How can a binder grip a surface where greasy side chains lie among charges of both signs? That is the problem posed by this largely helical site on a DUF1508 domain-containing protein from Pedobacter.

Target sequence: MAKFQIIKDLDNKFHFNLKLKSGDIVLHSADKTAAKISCEKQVELVRANSQFAQRFSRQTDEQGSFFILKDADNQVLARSGYYEYWLDMERSIAAVRSHTHDAEVDDLTTAAKAAALDLVAE

Starting minibinder, 93 residues: KLTLIEVFVFGPDSKEALKLARKVLKKIAGKLKPSKKRRKPKVLFSKGDFKLVAEPSFPADDDADDDDQDWIFIFTVKLKGKKYKVVGRFANN

Here is the predicted structure of the unmutated complex.
């Protein structure tokens, strides 16, 4: 089951990613936020805006292909990592559109979750 | 039976390619067969300077039943010597 993961960095900033059932991370927040609730609001904006095909912008640079997700005002909400093959980018866009509406939030910033993450991280 | 929902055409000066691709894909949507298997590229339509080539297809949601979801098809369009990547989303009704 796909999940949004909320993470607090060592600089005390919050960000999220979207992790598919496969373990693939297909989406990252565009900006880190100082407050967790701001990051949670970004997740909700991603859910709402990912329902619109026009909000996805495919990009190519010297490192490869990637996509960004924008709101109605062309403000960037989230971005992907880089893809070598166009097909894999398109599969990831489809997965974002299919899963963001009902993906649960896994808050990795709680003490119990943070401890569990440290134990399984490699 | 597949029904065309949306079409995107990528590349510079893609307005004509989009218009033609949408028209052709609406016409042939009912003949498209969704499949998770990779297949060799196949010419689906060719007239004059316009050619539409099938690429892979995949379900919009890998976790949903194949019969109860939309399908994504990737095509290549050749028009007047230029190539365009095309993405079509189809309802499976």
């Amino acid at each position: 089951m796909a999940k949004f993961q909320i993470i607090k960095d060592l600089d005390n900033k919050f960000h999220f990613n979207l992790k598919l059932k496969s373990g693939d991370i297909v989406l990252h927040s565009a900006d880190k936020t100082a407050a967790k609730i701001s990051c949670e609001k970004q997740v909700e904006l991603v859910r709402a805006n990912s329902q619109f095909a026009q909000r996805f912008s495919r990009q190519t640079d010297e490192q490869g292909s990637f996509f960004i997700l924008k709101d109605a005002d062309n403000q960037v909400l989230a971005r992907s990592g880089y893809y070598e093959y166009w097909l894999d980018m398109e599969r990831s866009i489809a997965a974002v559109r299919s899963h963001t509406h009902d993906a649960e939030v896994d808050d990795l910033t709680t003490a119990a979750k943070a401890a569990a993450l440290d134990l399984v991280a490699e | 039976k597949l029904t065309l929902i949306e079409v995107f055409v990528f590349g510079p000066d893609s307005k004509e390619a989009l218009k033609l691709a949408r028209k052709v894909l609406k016409k042939i949507a009912g003949k498209l067969k969704p499949s998770k298997k990779r297949r060799k590229p196949k010419v689906l339509f060719s007239k004059g300077d316009f050619k539409l080539v099938a690429e892979p297809s995949f379900p919009a949601d890998d976790d949903a039943d194949d019969d109860d979801q939309d399908w994504i098809f990737i095509f290549t369009v050749k028009l007047k010597g230029k190539k365009y990547k095309v993405v079509g989303r189809f309802a499976n009704n």

The binder meets the site with several strands and a loop. Each mutant is compared with the parent sequence, meaning the best design up to that point. All structures and binding outcomes here are computational estimates, and none has been measured.

Problem. Does R89Y, in the binder's fifth strand, strengthen or weaken the predicted complex?

Solution. It weakens it greatly. Binder Arg89 sits near target Arg97, so removing a like charge looks attractive, yet the tyrosine mutant has no reliable bound arrangement. The contacts do not explain this, and Arg89 stays.

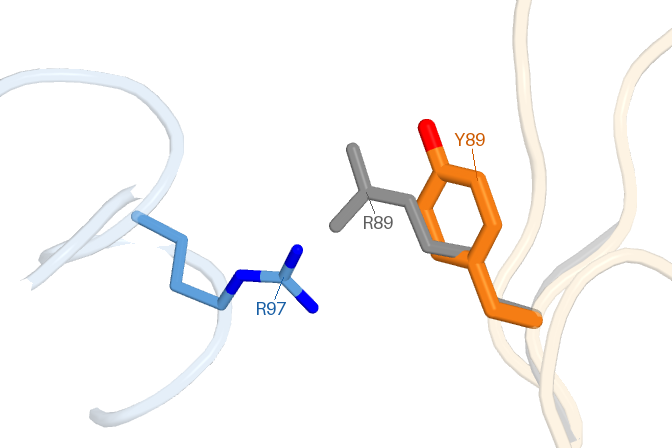
R89Y overlaid on the parent pose near target Arg97, with the old side chain gray, the new one orange and target residues blue. Only one of the repeated predictions is pictured each time, with dashes for its possible hydrogen bonds; the text follows the consensus of the predictions, so the two can differ.

Problem. Is I72T, in the fourth strand, a predicted improvement over the parent sequence?

Solution. No, it is a large step backward. Binder Ile72 only grazes target Ala94, but with threonine the binder cannot be placed with confidence. A smaller, more polar side chain may disturb the binder's own packing.

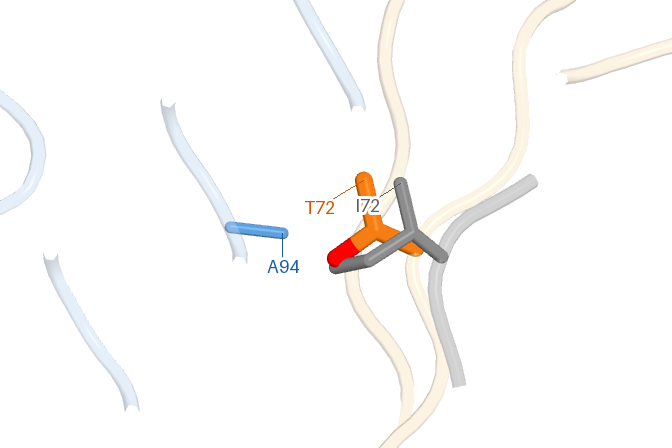
I72T overlaid on the parent pose, with target Ala94.

Problem. True or false: the loop substitution D61Q strengthens predicted binding.

Solution. False; predicted binding gets much weaker. Binder Asp61 rests against target Ser98 and hydrogen-bonds to His99, whereas the glutamine mutant finds no convincing fit. Glutamine is both longer and uncharged, and either difference could matter.

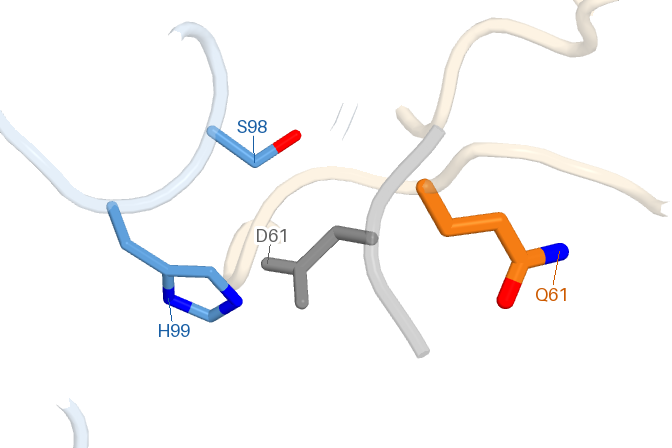
D61Q overlaid on the parent pose, with target Ser98 and His99.

Problem. Is D61N, at the same loop position, predicted to bind less well than the parent sequence?

Solution. Yes, far weaker binding is predicted. Asparagine is about the size of aspartate, yet it gives no dependable complex in which to engage target Ser98 and His99. Since both neutral amides fail, the negative charge probably matters.

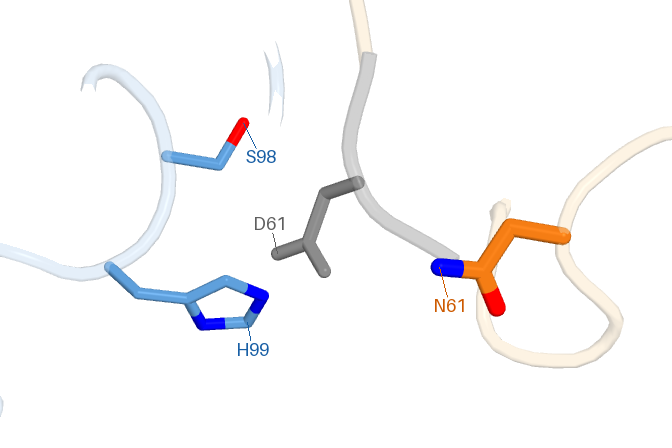
D61N overlaid on the parent pose, with target Ser98 and His99.

Problem. What does I74F, in the fourth strand, do to predicted affinity?

Solution. It lowers it sharply. Binder Ile74 lies against target Glu90, and with phenylalanine the docking becomes uncertain. Both side chains are hydrophobic, so the bulk or flat shape of the ring is the likelier difficulty.

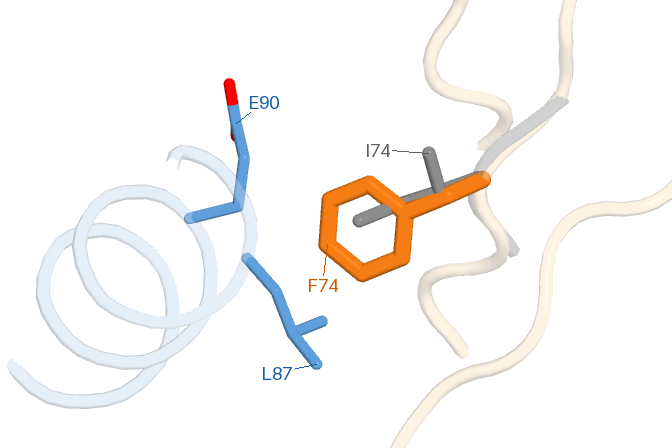
I74F overlaid on the parent pose, with target Leu87 and Glu90.

Problem. Does V87R, in the fifth strand, strengthen or weaken the modelled complex?

Solution. It weakens it severely. Binder Val87 touches target Glu90, which might seem to invite a salt bridge, but no trustworthy complex emerges with arginine. A long, charged side chain may not fit where compact valine does.

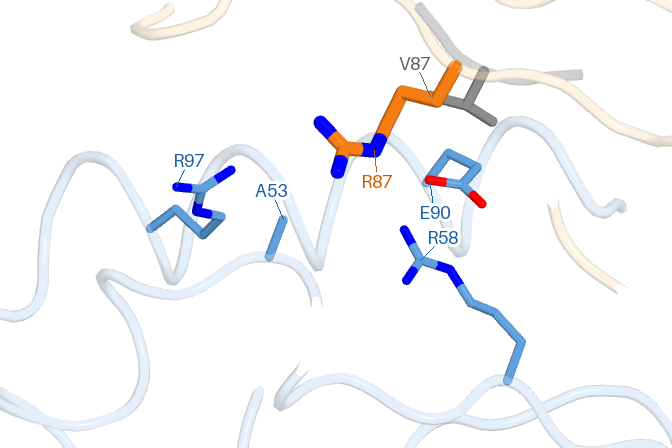
V87R with target Ala53, Arg58, Glu90 and Arg97.

Problem. Is F8Q, in the first strand, expected to improve on the parent sequence?

Solution. Yes, it is a large predicted improvement. Binder Phe8 simply leans on target Ala53, while Gln8 keeps that contact and adds a hydrogen bond to the Ala53 backbone. This bond, which a phenyl ring cannot make, plausibly outweighs the accompanying loss of contact between binder Phe10 and target Trp86. F8Q joins the parent sequence.

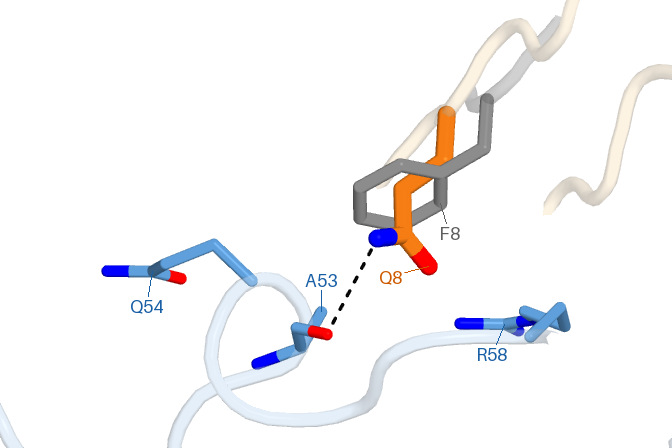
F8Q with target Ala53, Gln54 and Arg58.

Problem. True or false: the loop substitution A64D strengthens computed binding.

Solution. False; computed binding gets far weaker. Binder Ala64 has no lasting contact with the target, and the mutant has no well-defined placement, so the contacts offer no explanation. Another negative charge might distort this already acidic loop.

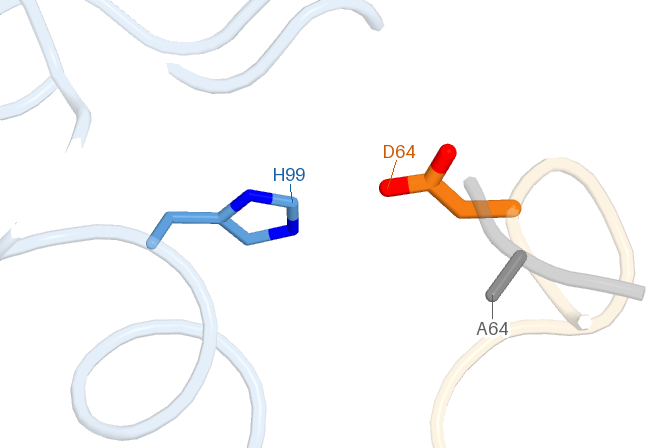
A64D overlaid on the parent pose, with target His99.

Problem. Is V87W, in the fifth strand, expected to bind less well than the parent sequence?

Solution. Yes, much weaker binding is expected. In the current parent, binder Val87 only brushes target Arg58 and Glu90, and tryptophan yields no credible complex. Arginine and tryptophan differ chemically but are both large, which suggests limited room.

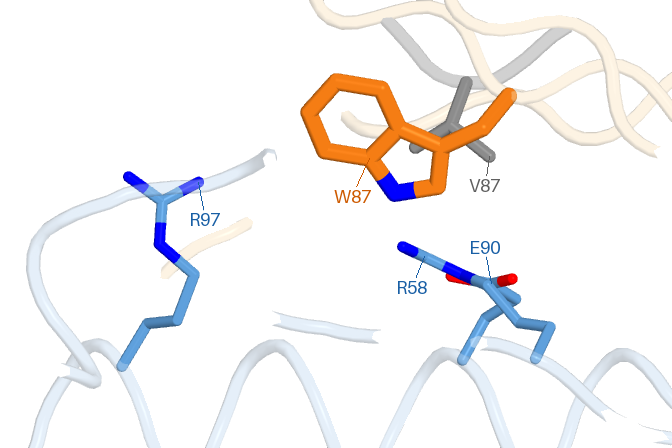
V87W with target Arg58, Glu90 and Arg97.

Problem. What does E6I, in the first strand, do to expected affinity?

Solution. It lowers it greatly. Binder Glu6 forms a salt bridge with target Arg97, and the isoleucine mutant cannot be docked reliably. A hydrocarbon side chain cannot pair with that positive charge, which probably accounts for the loss.

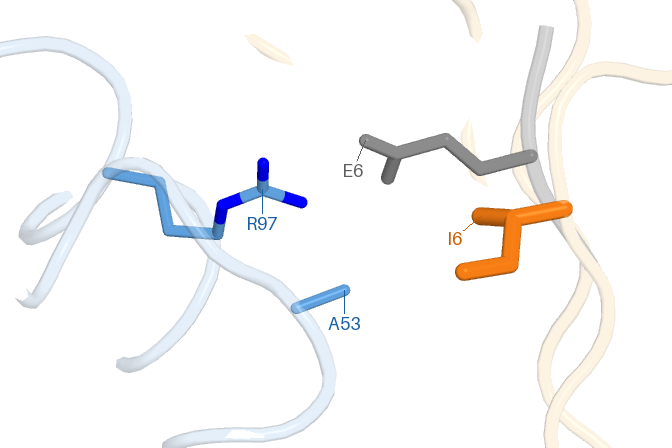
E6I with target Ala53 and Arg97.

Problem. Does P56N, in the third strand, strengthen or weaken the predicted complex?

Solution. It strengthens it. Binder Pro56 and its replacement Asn56 both sit against target Leu87, so the contacts do not reveal why. Proline lacks a backbone NH and often suits strands poorly, so asparagine may let this one form more regularly. P56N is carried forward alongside F8Q.

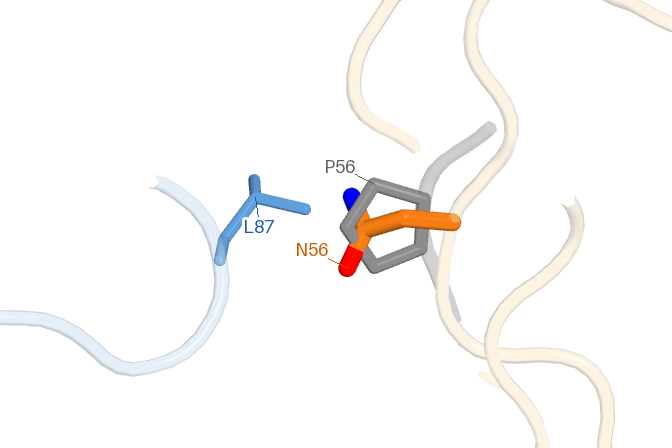
P56N with target Leu87.

Problem. Is the loop mutant A60G a predicted improvement over the parent sequence?

Solution. No, it is a step backward. The binder's backbone hydrogen-bonds to target Ser98 with either residue. Glycine may make the loop more flexible and therefore costlier to hold in position, even though the bond survives. Ala60 stays.

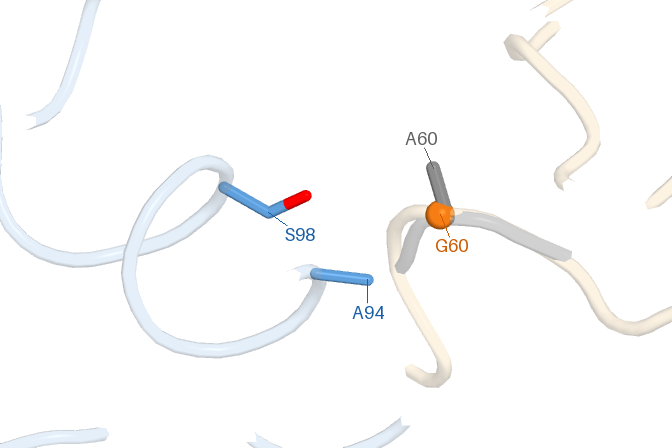
A60G with target Ala94 and Ser98.

Problem. True or false: D62E, in the same loop, strengthens modelled binding.

Solution. True, modelled binding improves. Binder Asp62 has no consistent partner, whereas Glu62 just reaches target Leu20. Meanwhile, binder Asp63 loses its contact with target His99. These small shifts do not clearly explain the gain, though extra reach with the same charge may help the loop settle. D62E is kept.

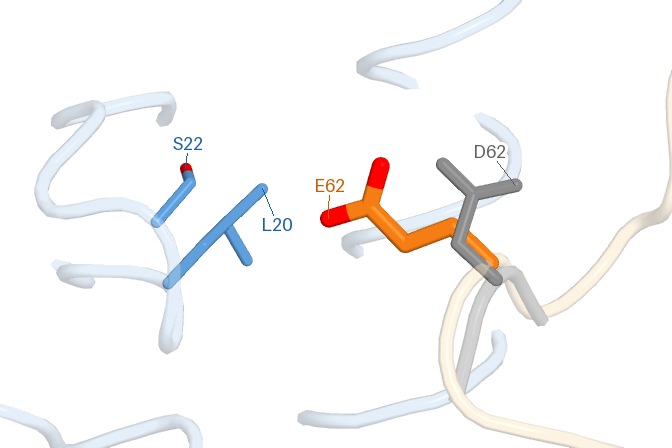
D62E with target Leu20 and Ser22.

Problem. Is F58D, in the third strand, predicted to bind less well than the parent sequence?

Solution. Yes, far weaker binding is predicted. Binder Phe58 nestles among target Leu87, Glu90, Arg91 and Ala94, and with aspartate no clear binding mode remains. The ring probably covers nonpolar surface, including the carbon stems of the charged residues, as a small carboxylate cannot.

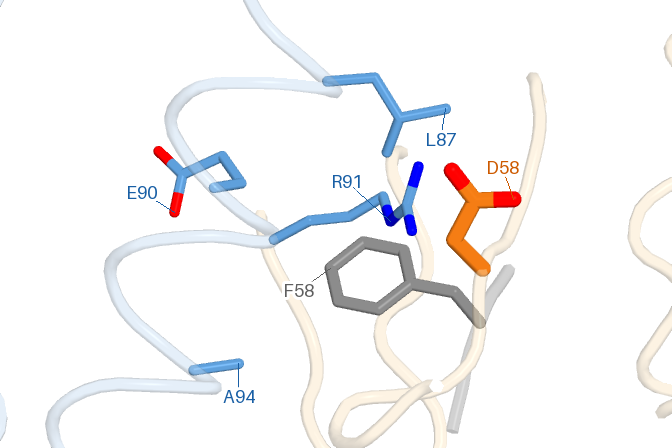
F58D with target Leu87, Glu90, Arg91 and Ala94.

Problem. What does F58Y, at the same position, do to predicted affinity?

Solution. It lowers it steeply. Tyrosine retains the ring that meets target Leu87, Glu90, Arg91 and Ala94, yet the binder's placement becomes doubtful. The added hydroxyl may lack room or a hydrogen-bond partner, so even a close relative cannot stand in for Phe58.

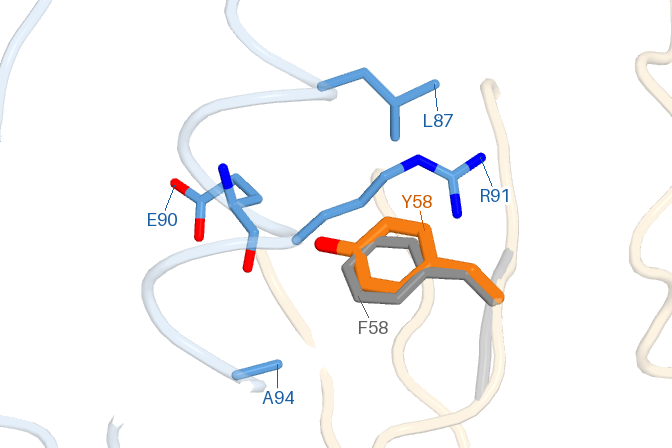
F58Y overlaid on the parent pose, with target Leu87, Glu90, Arg91 and Ala94.

Problem. Does I74L, in the fourth strand, strengthen or weaken the computed complex?

Solution. It strengthens it. Binder Ile74 contacts target Glu90, while Leu74 also reaches Trp86 and Leu87. Leucine has the same size but branches farther from the backbone, which seems to bring its methyl groups onto this hydrophobic patch. I74L enters the parent sequence.

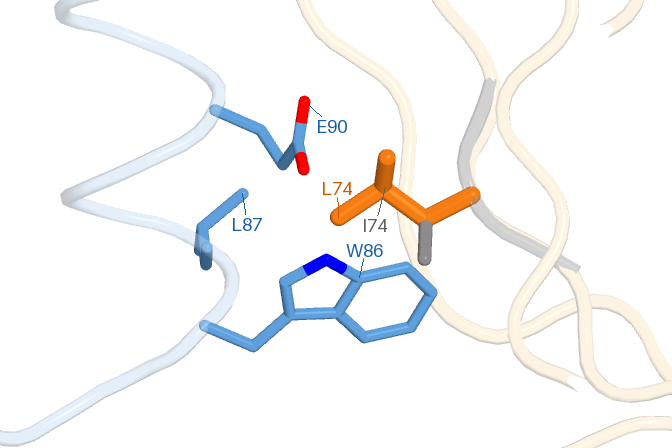
I74L with target Trp86, Leu87 and Glu90.

Problem. Is L74H expected to improve on this new parent sequence?

Solution. No, it is a large predicted step backward. The packing of binder Leu74 against target Trp86, Leu87 and Glu90 gives way to an unresolved complex. Histidine's flat, polar ring is probably a poor match for a patch that suits an aliphatic branch.

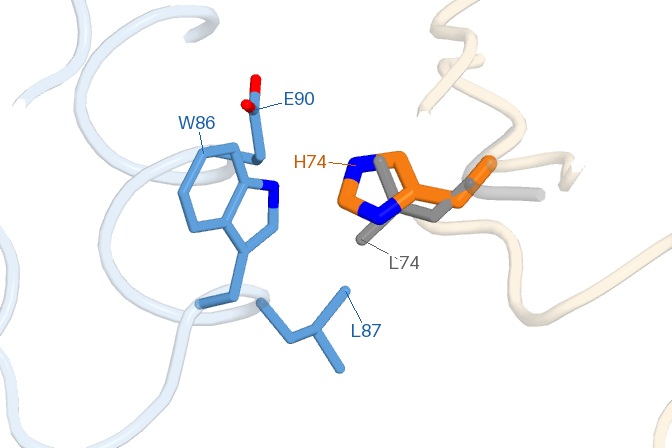
L74H with target Trp86, Leu87 and Glu90.

Problem. True or false: L74W strengthens predicted binding.

Solution. False; predicted binding gets much weaker. Tryptophan offers target Trp86, Leu87 and Glu90 more surface than leucine does, but produces no secure fit. With phenylalanine and histidine also failing here, shape appears to matter more than hydrophobic area.

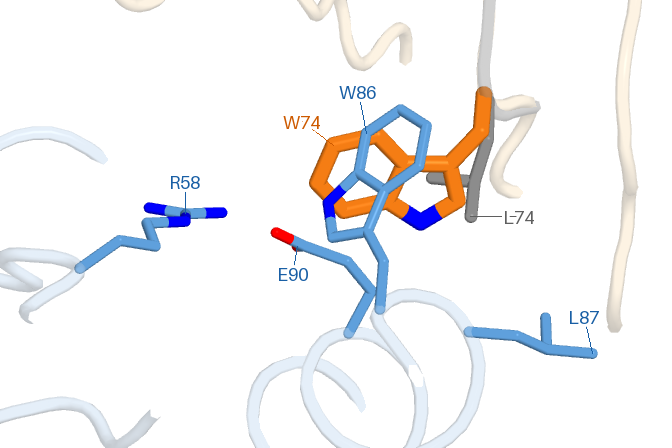
L74W overlaid on the parent pose, with target Arg58, Trp86, Leu87 and Glu90.

The best design of the series is F8Q/P56N/D62E/I74L. It is predicted to bind far better than the start, and its interface is modelled with confidence.

Final sequence: KLTLIEVQVFGPDSKEALKLARKVLKKIAGKLKPSKKRRKPKVLFSKGDFKLVAENSFPADEDADDDDQDWIFLFTVKLKGKKYKVVGRFANN

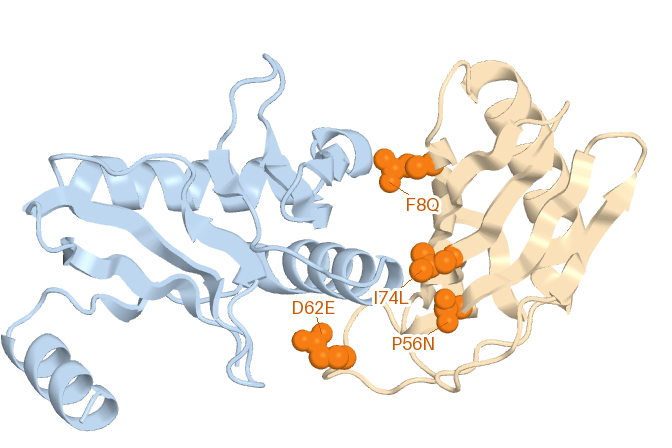
The whole final complex, with the target pale blue, the binder pale orange and the side chains that differ from the start as orange spheres.

The predictions favor closely fitted nonpolar side chains against the target's helical surface. Binder Phe58 covers target Leu87, Glu90, Arg91 and Ala94, binder Leu74 meets target Trp86, Leu87 and Glu90, and the binder's compact Val87 rests on target Glu90. Further packing comes from binder Asn56, preferred to proline beside target Leu87, and from binder Phe10 and Lys85, which touch target Arg58 and Trp86 respectively but are not varied here.

Around that center, the predictions favor specific polar partners: glutamate at binder position 6 for target Arg97, and glutamine at 8 for the backbone of target Ala53. The binder's loop does best with Ala60, whose backbone bonds to target Ser98, and with acidic Asp61 and Glu62, both of which hydrogen-bond to target His99 in the final model.

In the binder, the predictions disfavor rings at 74, large side chains at 87, aspartate or tyrosine at 58, glycine at 60 and loss of the negative charge at 6 or 61. They also favor keeping Ala64, Ile72 and Arg89 over the replacements tried, a reminder that a residue with absent, slight or seemingly unfavorable target contacts can still be costly to change.